# Editing a nanobody against an integration host factor-like domain

The target was an integration host factor-like helix-two turn-helix domain-containing protein from Actinomycetota.

Target sequence: MEVPPLTPEQRLAALDKAAETRRRRAELLQQLKSGQLHLSEVLAQRDDPVIARTRASVLLRALPGIGEAKAARAMADIGIAPSRRVRGLGVHQTAALIALFG

Starting nanobody, numbered sequentially along the chain: QVQLVESGGGLVQPGGSLRLSCAASGFIPSIKNMAWFRQAPGKEREGVSWLFIRIGVTTYVDSVKDRFTISRHNANNTVYLQMNMLKPEDTAIYYCAALDPSSPGDGAEDFDYWGQGTQVTVSS

Here is the predicted structure of the unmutated complex.
């Protein structure tokens, strides 16, 4: 079975959307790093496709003072798989992350 | 290899209290999360309360918040569910569950070990 190729118009739209997604995620992560945005505020917006598709570990590592080791340890202690995206977090796993990081 | 045994269920009047116990035995040091679930007749099993053991965080479904308290005794690997202000809507079979470190979520399908359940009936 062959997947139809994108038209030129569809290809340009996909590139624009991808660029917007990367820009929006970078802005999100910068706001987390600077403390302008709290983890709880980001997770409250989990219906946003940019946030929903972002890995939980990426959000945690963006927080001030939280590196790869601390993020991985917190996720392991809660029982969150290393590759878990925000959309895949359980409601109570989300509450536990907020309790730890605010 | 982990075995869970619930106790403390029974019949109680609305407004009353019950304390459920879940005694865990076997390979306990690997367990990270314990939870209480319940299943009312004709309904899907739903989560009630979660205890994230290593971080000491407890969470609750909104319908039982401020009425139910999950706790753990450090020395005996027993988890409790104190249920206060019981309502007829709380009538269900209550199950204790435990999560192995490799499980991906916090829903019923993600928990590895289950007790046999204990009946709680709140009768007006």
């Amino acid at each position: 079975m062959e997947v139809p190729p994108l038209t030129p118009e569809q290809r340009l739209a996909a590139l624009d959307k991808a660029a917007e997604t990367r820009r929006r995620r970078a802005e999100l992560l910068q706001q987390l790093k600077s403390g302008q945005l709290h983890l709880s505020e980001v997770l409250a917006q989990r219906d946003d496709p940019v946030i929903a598709r972002t890995r939980a570990s990426v959000l945690l590592r963006a927080l001030p003072g939280i590196g790869e080791a601390k993020a991985a340890r917190a996720m392991a202690d809660i029982g969150i798989a290393p590759s878990r995206r925000v959309r895949g977090l359980g409601v109570h796993q989300t509450a536990a992350l907020i309790a730890l990081f605010g | 290899q982990v075995q869970l045994v619930e106790s403390g269920g029974g019949l109680v009047q609305p407004g009353g209290s019950l304390r459920l116990s879940c005694a865990a035995s076997g390979f306990i040091p690997s367990i990270k999360n314990m939870a209480w679930f319940r299943q009312a007749p004709g309904k899907e099993r739903e989560g009630v309360s979660w205890l994230f053991i290593r971080i000491g965080v407890t969470t609750y479904v909104d319908s039982v918040k401020d009425r139910f308290t999950i706790s753990r005794h450090n020395a005996n690997n027993t988890v409790y569910l104190q249920m206060n202000m019981l309502k007829p809507e709380d009538t269900a079979i209550y199950y204790c569950a435990a999560l192995d470190p490799s499980s991906p979520g916090d829903g019923a399908e993600d928990f590895d070990y289950w007790g046999q359940g204990t009946q709680v009936t709140v009768s007006s």

All structures and effects on binding described here came from computation, and none was measured.

## P104L

The first swap replaced P104 in the nanobody's CDR3. Its contacts were unknown, since the starting design could not be placed reliably on the target.

The modelled interaction got stronger, and this variant became the baseline. L104 lay against the target's G79, I80 and A81. Leucine probably offered more nonpolar reach than proline, or freed the loop's backbone.

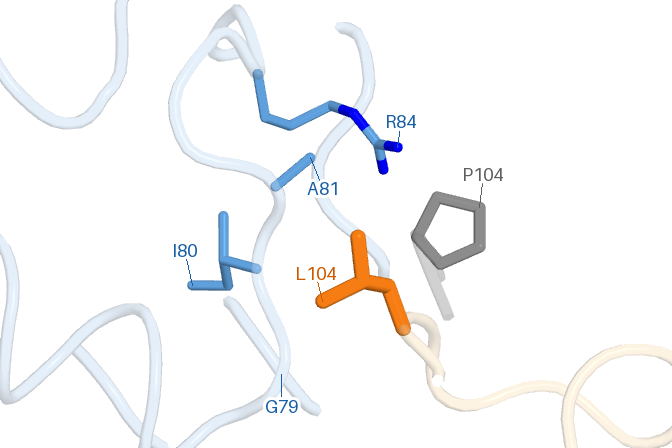
P104L near target G79, I80, A81 and R84, with the old side chain gray, the new one orange and target residues blue. Each close-up shows one of several predicted models, with close polar atoms joined by dashes; the text follows the consensus of the predictions, so the two can differ.

## F52Q and D106G

In CDR2, F52 rested on the target's I78, H92 and A96. In CDR3, D106 touched target G90, H92 and Q93, hydrogen-bonding to the backbone of the last two.

Together the swaps made the modelled interaction much weaker, leaving no dependable pose. Losing either the aromatic ring or the aspartate's hydrogen bonds could have been responsible.

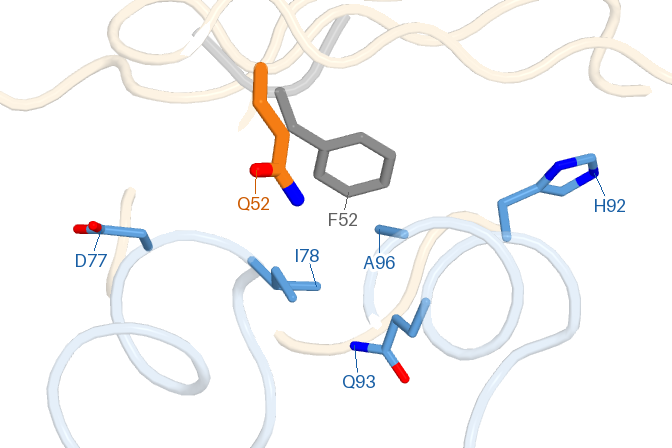
F52Q laid onto the baseline pose, near target I78, H92 and A96.

## F52M

Here F52 alone was changed, exchanging the ring that met target I78, H92 and A96 for a flexible chain.

The modelled interaction weakened sharply, and the binder's placement became uncertain. Methionine is also hydrophobic, so this site seemed to need the ring's shape as well as its nonpolar character.

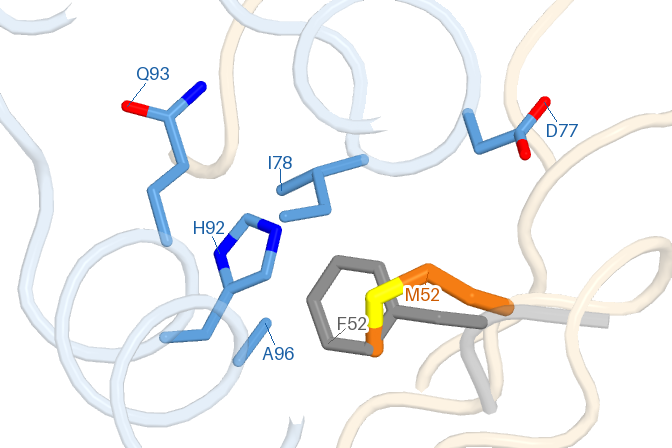
F52M near target I78, H92 and A96.

## N33D, F52L and D106H

N33 in CDR1 hydrogen-bonded to the backbone of target I78. F52 covered target I78, H92 and A96, while D106 bonded to the backbone of target H92 and Q93.

A far weaker modelled interaction followed, with no reliable pose. The variant altered two hydrogen-bonding side chains and removed the ring, so no single cause could be assigned.

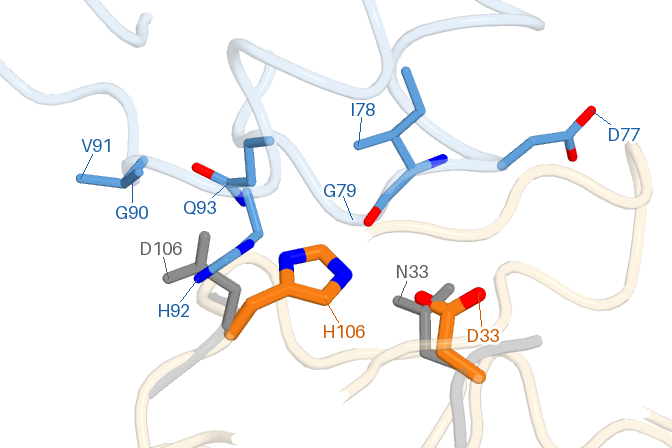
D106H and N33D laid onto the baseline pose, near target I78, G90, H92 and Q93.

## S103G

S103 in CDR3 had no consistent contact with the target.

With glycine there, the modelled interaction grew stronger, and the swap was kept. G103 only grazed target G79, too little to explain the gain. Its backbone freedom may have helped the loop settle.

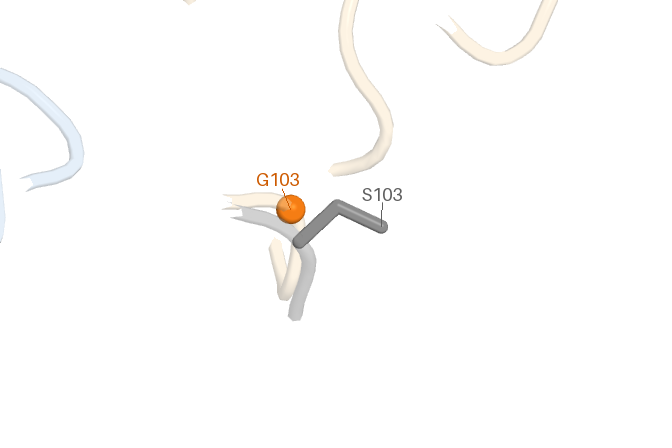
S103G, with no target residue close enough to be drawn.

## R54K, S102P and L104R

R54 in CDR2 formed a salt bridge with target D77. In CDR3, S102 made no lasting contact, and L104 lay along target G79, I80 and A81.

The modelled interaction became much stronger, and all three swaps entered the baseline. K54 still touched target D77, without the salt bridge, and P102's backbone hydrogen-bonded to target R84. R104 met target G90 and bonded to the backbone of R87, G88 and L89, despite the nearby positive charge of target R46.

Elsewhere, binder K32 gained contact with target I78, P101 with target G79, and G103 a backbone hydrogen bond to target Q93. Binder K32 and N33 lost their bonds to the target backbone, and T59 left target A95. CDR3 appeared to have reseated itself, though no one swap could be credited.

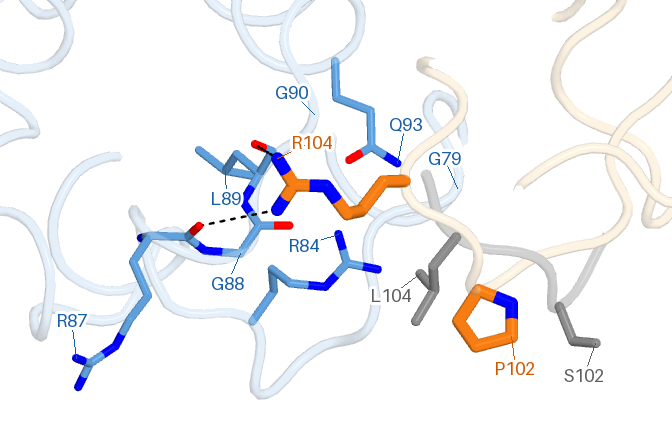
L104R and S102P near target R84, R87, G88, L89 and G90, with the old binder laid onto the new pose.

## K32S, I55E and R104H

K32 in CDR1 touched target I78 and G79, and I55 in CDR2 sat against target D77, I78 and L100. R104 bonded to the target backbone from R87 to L89.

This combination left the modelled interaction far weaker and the pose unresolved. The shorter side chains at 32 and 104 may have fallen out of reach, and E55 may have been unwelcome beside nonpolar residues and the target's negative D77.

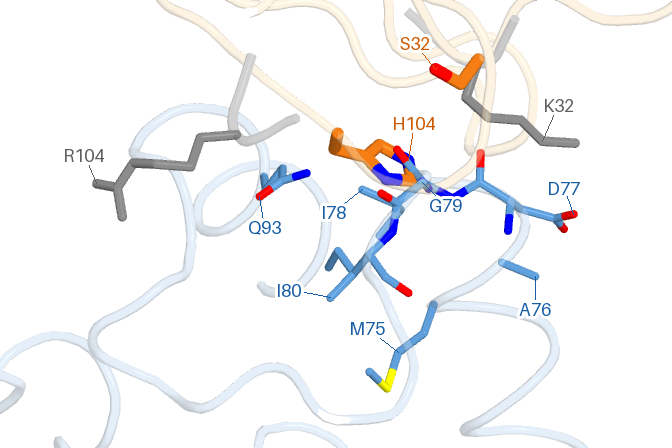
R104H and K32S laid onto the baseline pose, near target D77, I78, G79 and Q93.

## N33L and A108P

Neither N33 in CDR1 nor A108 in CDR3 now touched the target consistently.

The pair strengthened the modelled interaction and was carried forward. Neither new residue made steady contact, while binder T59 lost its packing against target H92 and D106 lost its bond to that residue's backbone. The contacts did not explain the gain, which may have come from steadier loops.

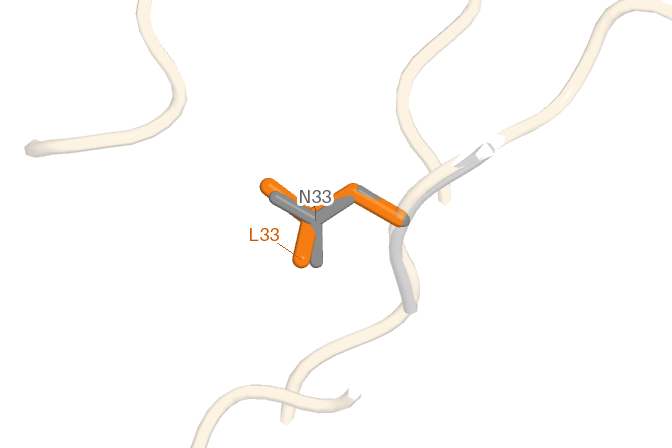
N33L, with no target residue close enough to be drawn.

## T59V and R104G

T59 in CDR2 hydrogen-bonded to target H92. R104 touched target G90 and bonded to the backbone of R87.

The modelled interaction got much weaker, and no trustworthy pose remained. Valine resembles threonine but lacks its hydroxyl, and glycine has no side chain, so both swaps plausibly removed a polar anchor.

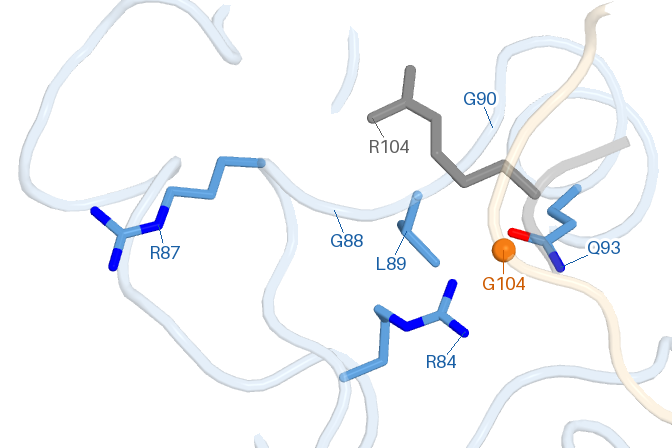
R104G near target R87, G88, L89 and G90.

## G105S

G105 in CDR3 only brushed target H92.

Adding this small side chain weakened the modelled interaction greatly. S105 skimmed target H92 and Q93. The backbone bond to target R84 passed from binder P102 to G103, and K32 left target D77 and I78. The loop may have depended on a bend that glycine adopts more easily.

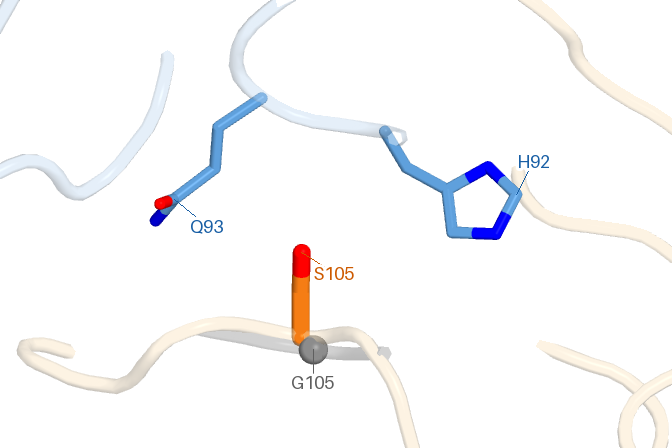
G105S near target H92 and Q93.

## W50F

W50 in CDR2 leaned against target H92.

Phenylalanine gave a weaker modelled interaction. F50 still met H92, so the contacts offered no clear cause, although the smaller ring may have covered the histidine less fully.

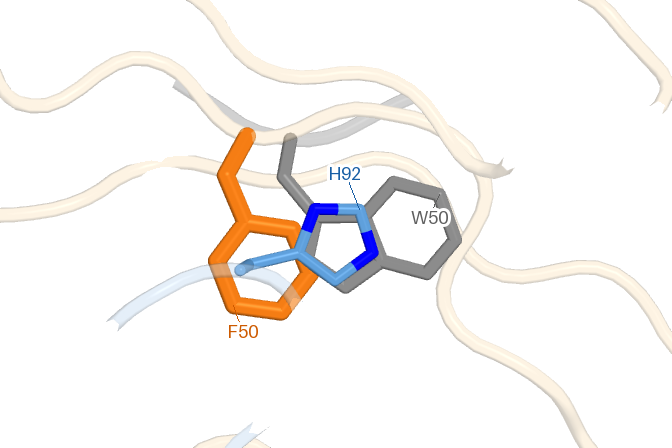
W50F beside target H92.

## F52L

In the current baseline, F52 spanned target I78, H92, Q93 and A96.

With leucine as the only change, the modelled interaction was far weaker. L52 reached only I78, and binder K32 lost target D77, I78 and G79. New contacts from binder L33 and R104 to target H92, and a salt bridge from K54 to target D77, did not compensate. As with methionine, a nonpolar chain apparently could not replace the ring.

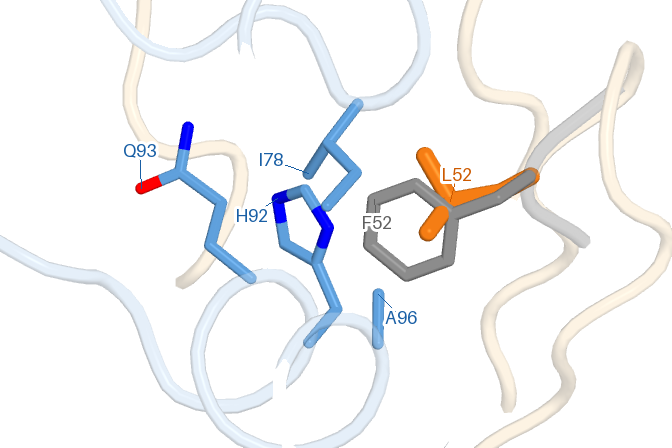
F52L near target I78, H92, Q93 and A96.

## I55M, P101E and G103F

I55 nestled against target D77, I78 and L100. In CDR3, P101 touched target G79, and G103's backbone bonded to target Q93.

The modelled interaction weakened severely, and the binder had no settled position. Replacing proline and glycine may have reshaped CDR3, or methionine may have fitted less snugly than isoleucine.

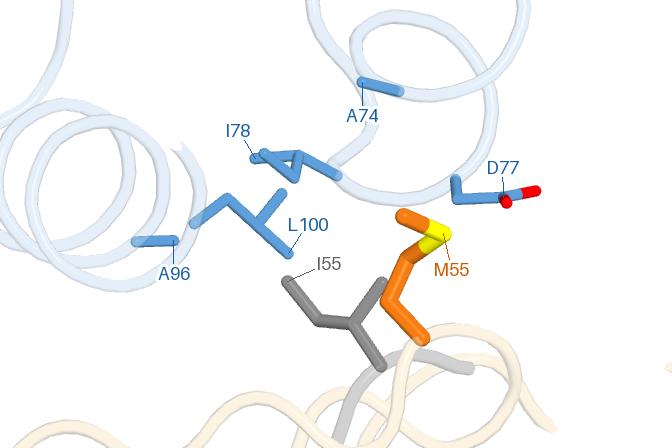
I55M near target D77, I78, A96 and L100.

## K54V

K54 in CDR2 lay against target D77.

The modelled interaction stayed about the same, and the baseline kept lysine. V54 also touched D77, suggesting that a positive charge mattered little here.

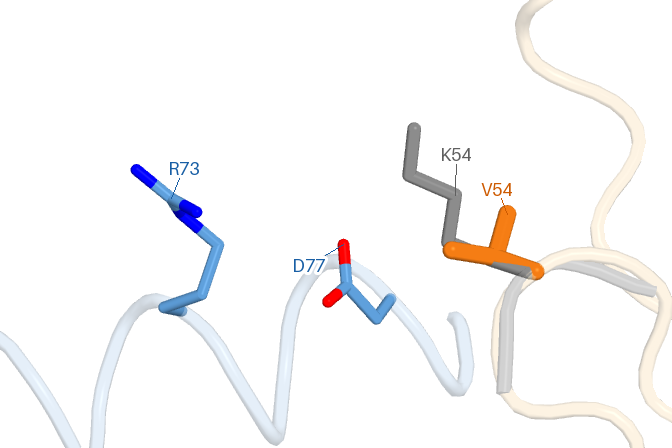
K54V near target R73 and D77.

## D106Y

D106 now touched target G90 and V91 and hydrogen-bonded to the backbone of V91.

Tyrosine produced a much weaker modelled interaction, with no credible pose. A compact carboxylate suits exposed backbone NH groups, an arrangement that a bulky ring probably could not reproduce.

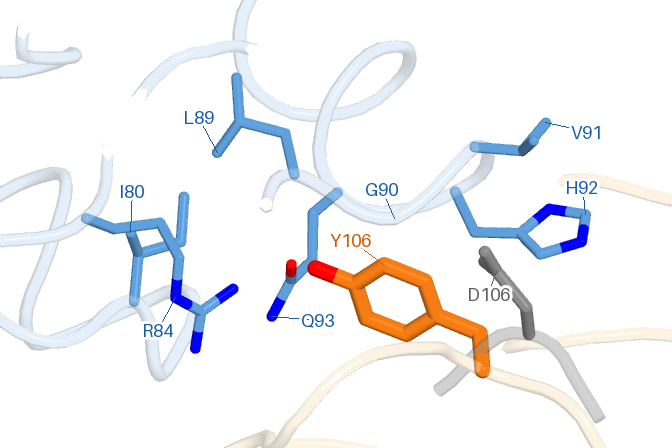
D106Y laid onto the baseline pose, near target G90, V91, H92 and Q93.

## R104F

R104 lay against target G90 and bonded to the backbone of R87, close to the target's positive R46.

This swap made the modelled interaction much weaker. F104 touched target R84, G88 and G90, but its ring could not donate a hydrogen bond. Binder G103 also lost its bond to target Q93, and K32 left target D77. Arginine's hydrogen bonding seemed to outweigh any repulsion from R46.

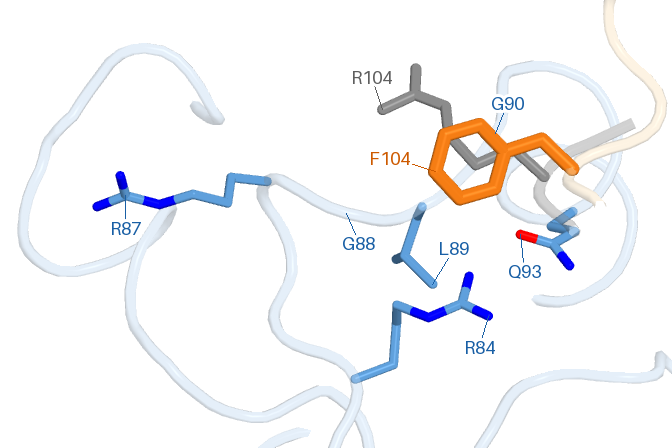
R104F near target R84, R87, G88 and G90.

## The final design and what the target wants

The best design carried N33L, R54K, S102P, S103G, P104R and A108P. Its modelled interaction was far stronger than at the start, and its interface was predicted with confidence.

Final nanobody: QVQLVESGGGLVQPGGSLRLSCAASGFIPSIKLMAWFRQAPGKEREGVSWLFIKIGVTTYVDSVKDRFTISRHNANNTVYLQMNMLKPEDTAIYYCAALDPPGRGDGPEDFDYWGQGTQVTVSS

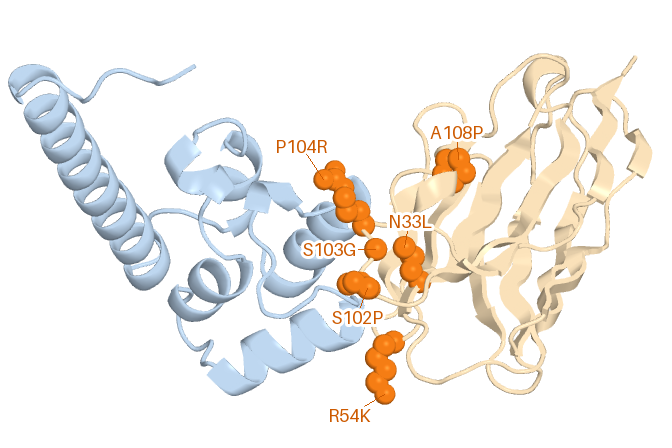
The final complex, with the target pale blue, the binder pale orange and side chains that differ from the start as orange spheres.

On the target's helices, the predictions favored aromatic side chains from CDR2: F52 across target I78, H92, Q93 and A96, and W50 against target H92. Around them, binder I55 and V57 supplied nonpolar contact toward target L100 and A99, T59 bonded to target H92, and K32 lay along target D77 to G79, though none of these four was tested alone. Binder position 54 accepted lysine or valine.

Along the target's stretch from R84 to Q93, the predictions favored hydrogen bonds from CDR3. Binder R104 and D106 engaged the target backbone, while the backbone of P102 and G103 reached target R84 and Q93. Glycines at 103 and 105 appeared to help the loop fit.

The changes predicted to be worth avoiding were a nonaromatic residue at binder position 52, a smaller ring at 50, even a small side chain at 105, and bulky rings in place of R104 or D106.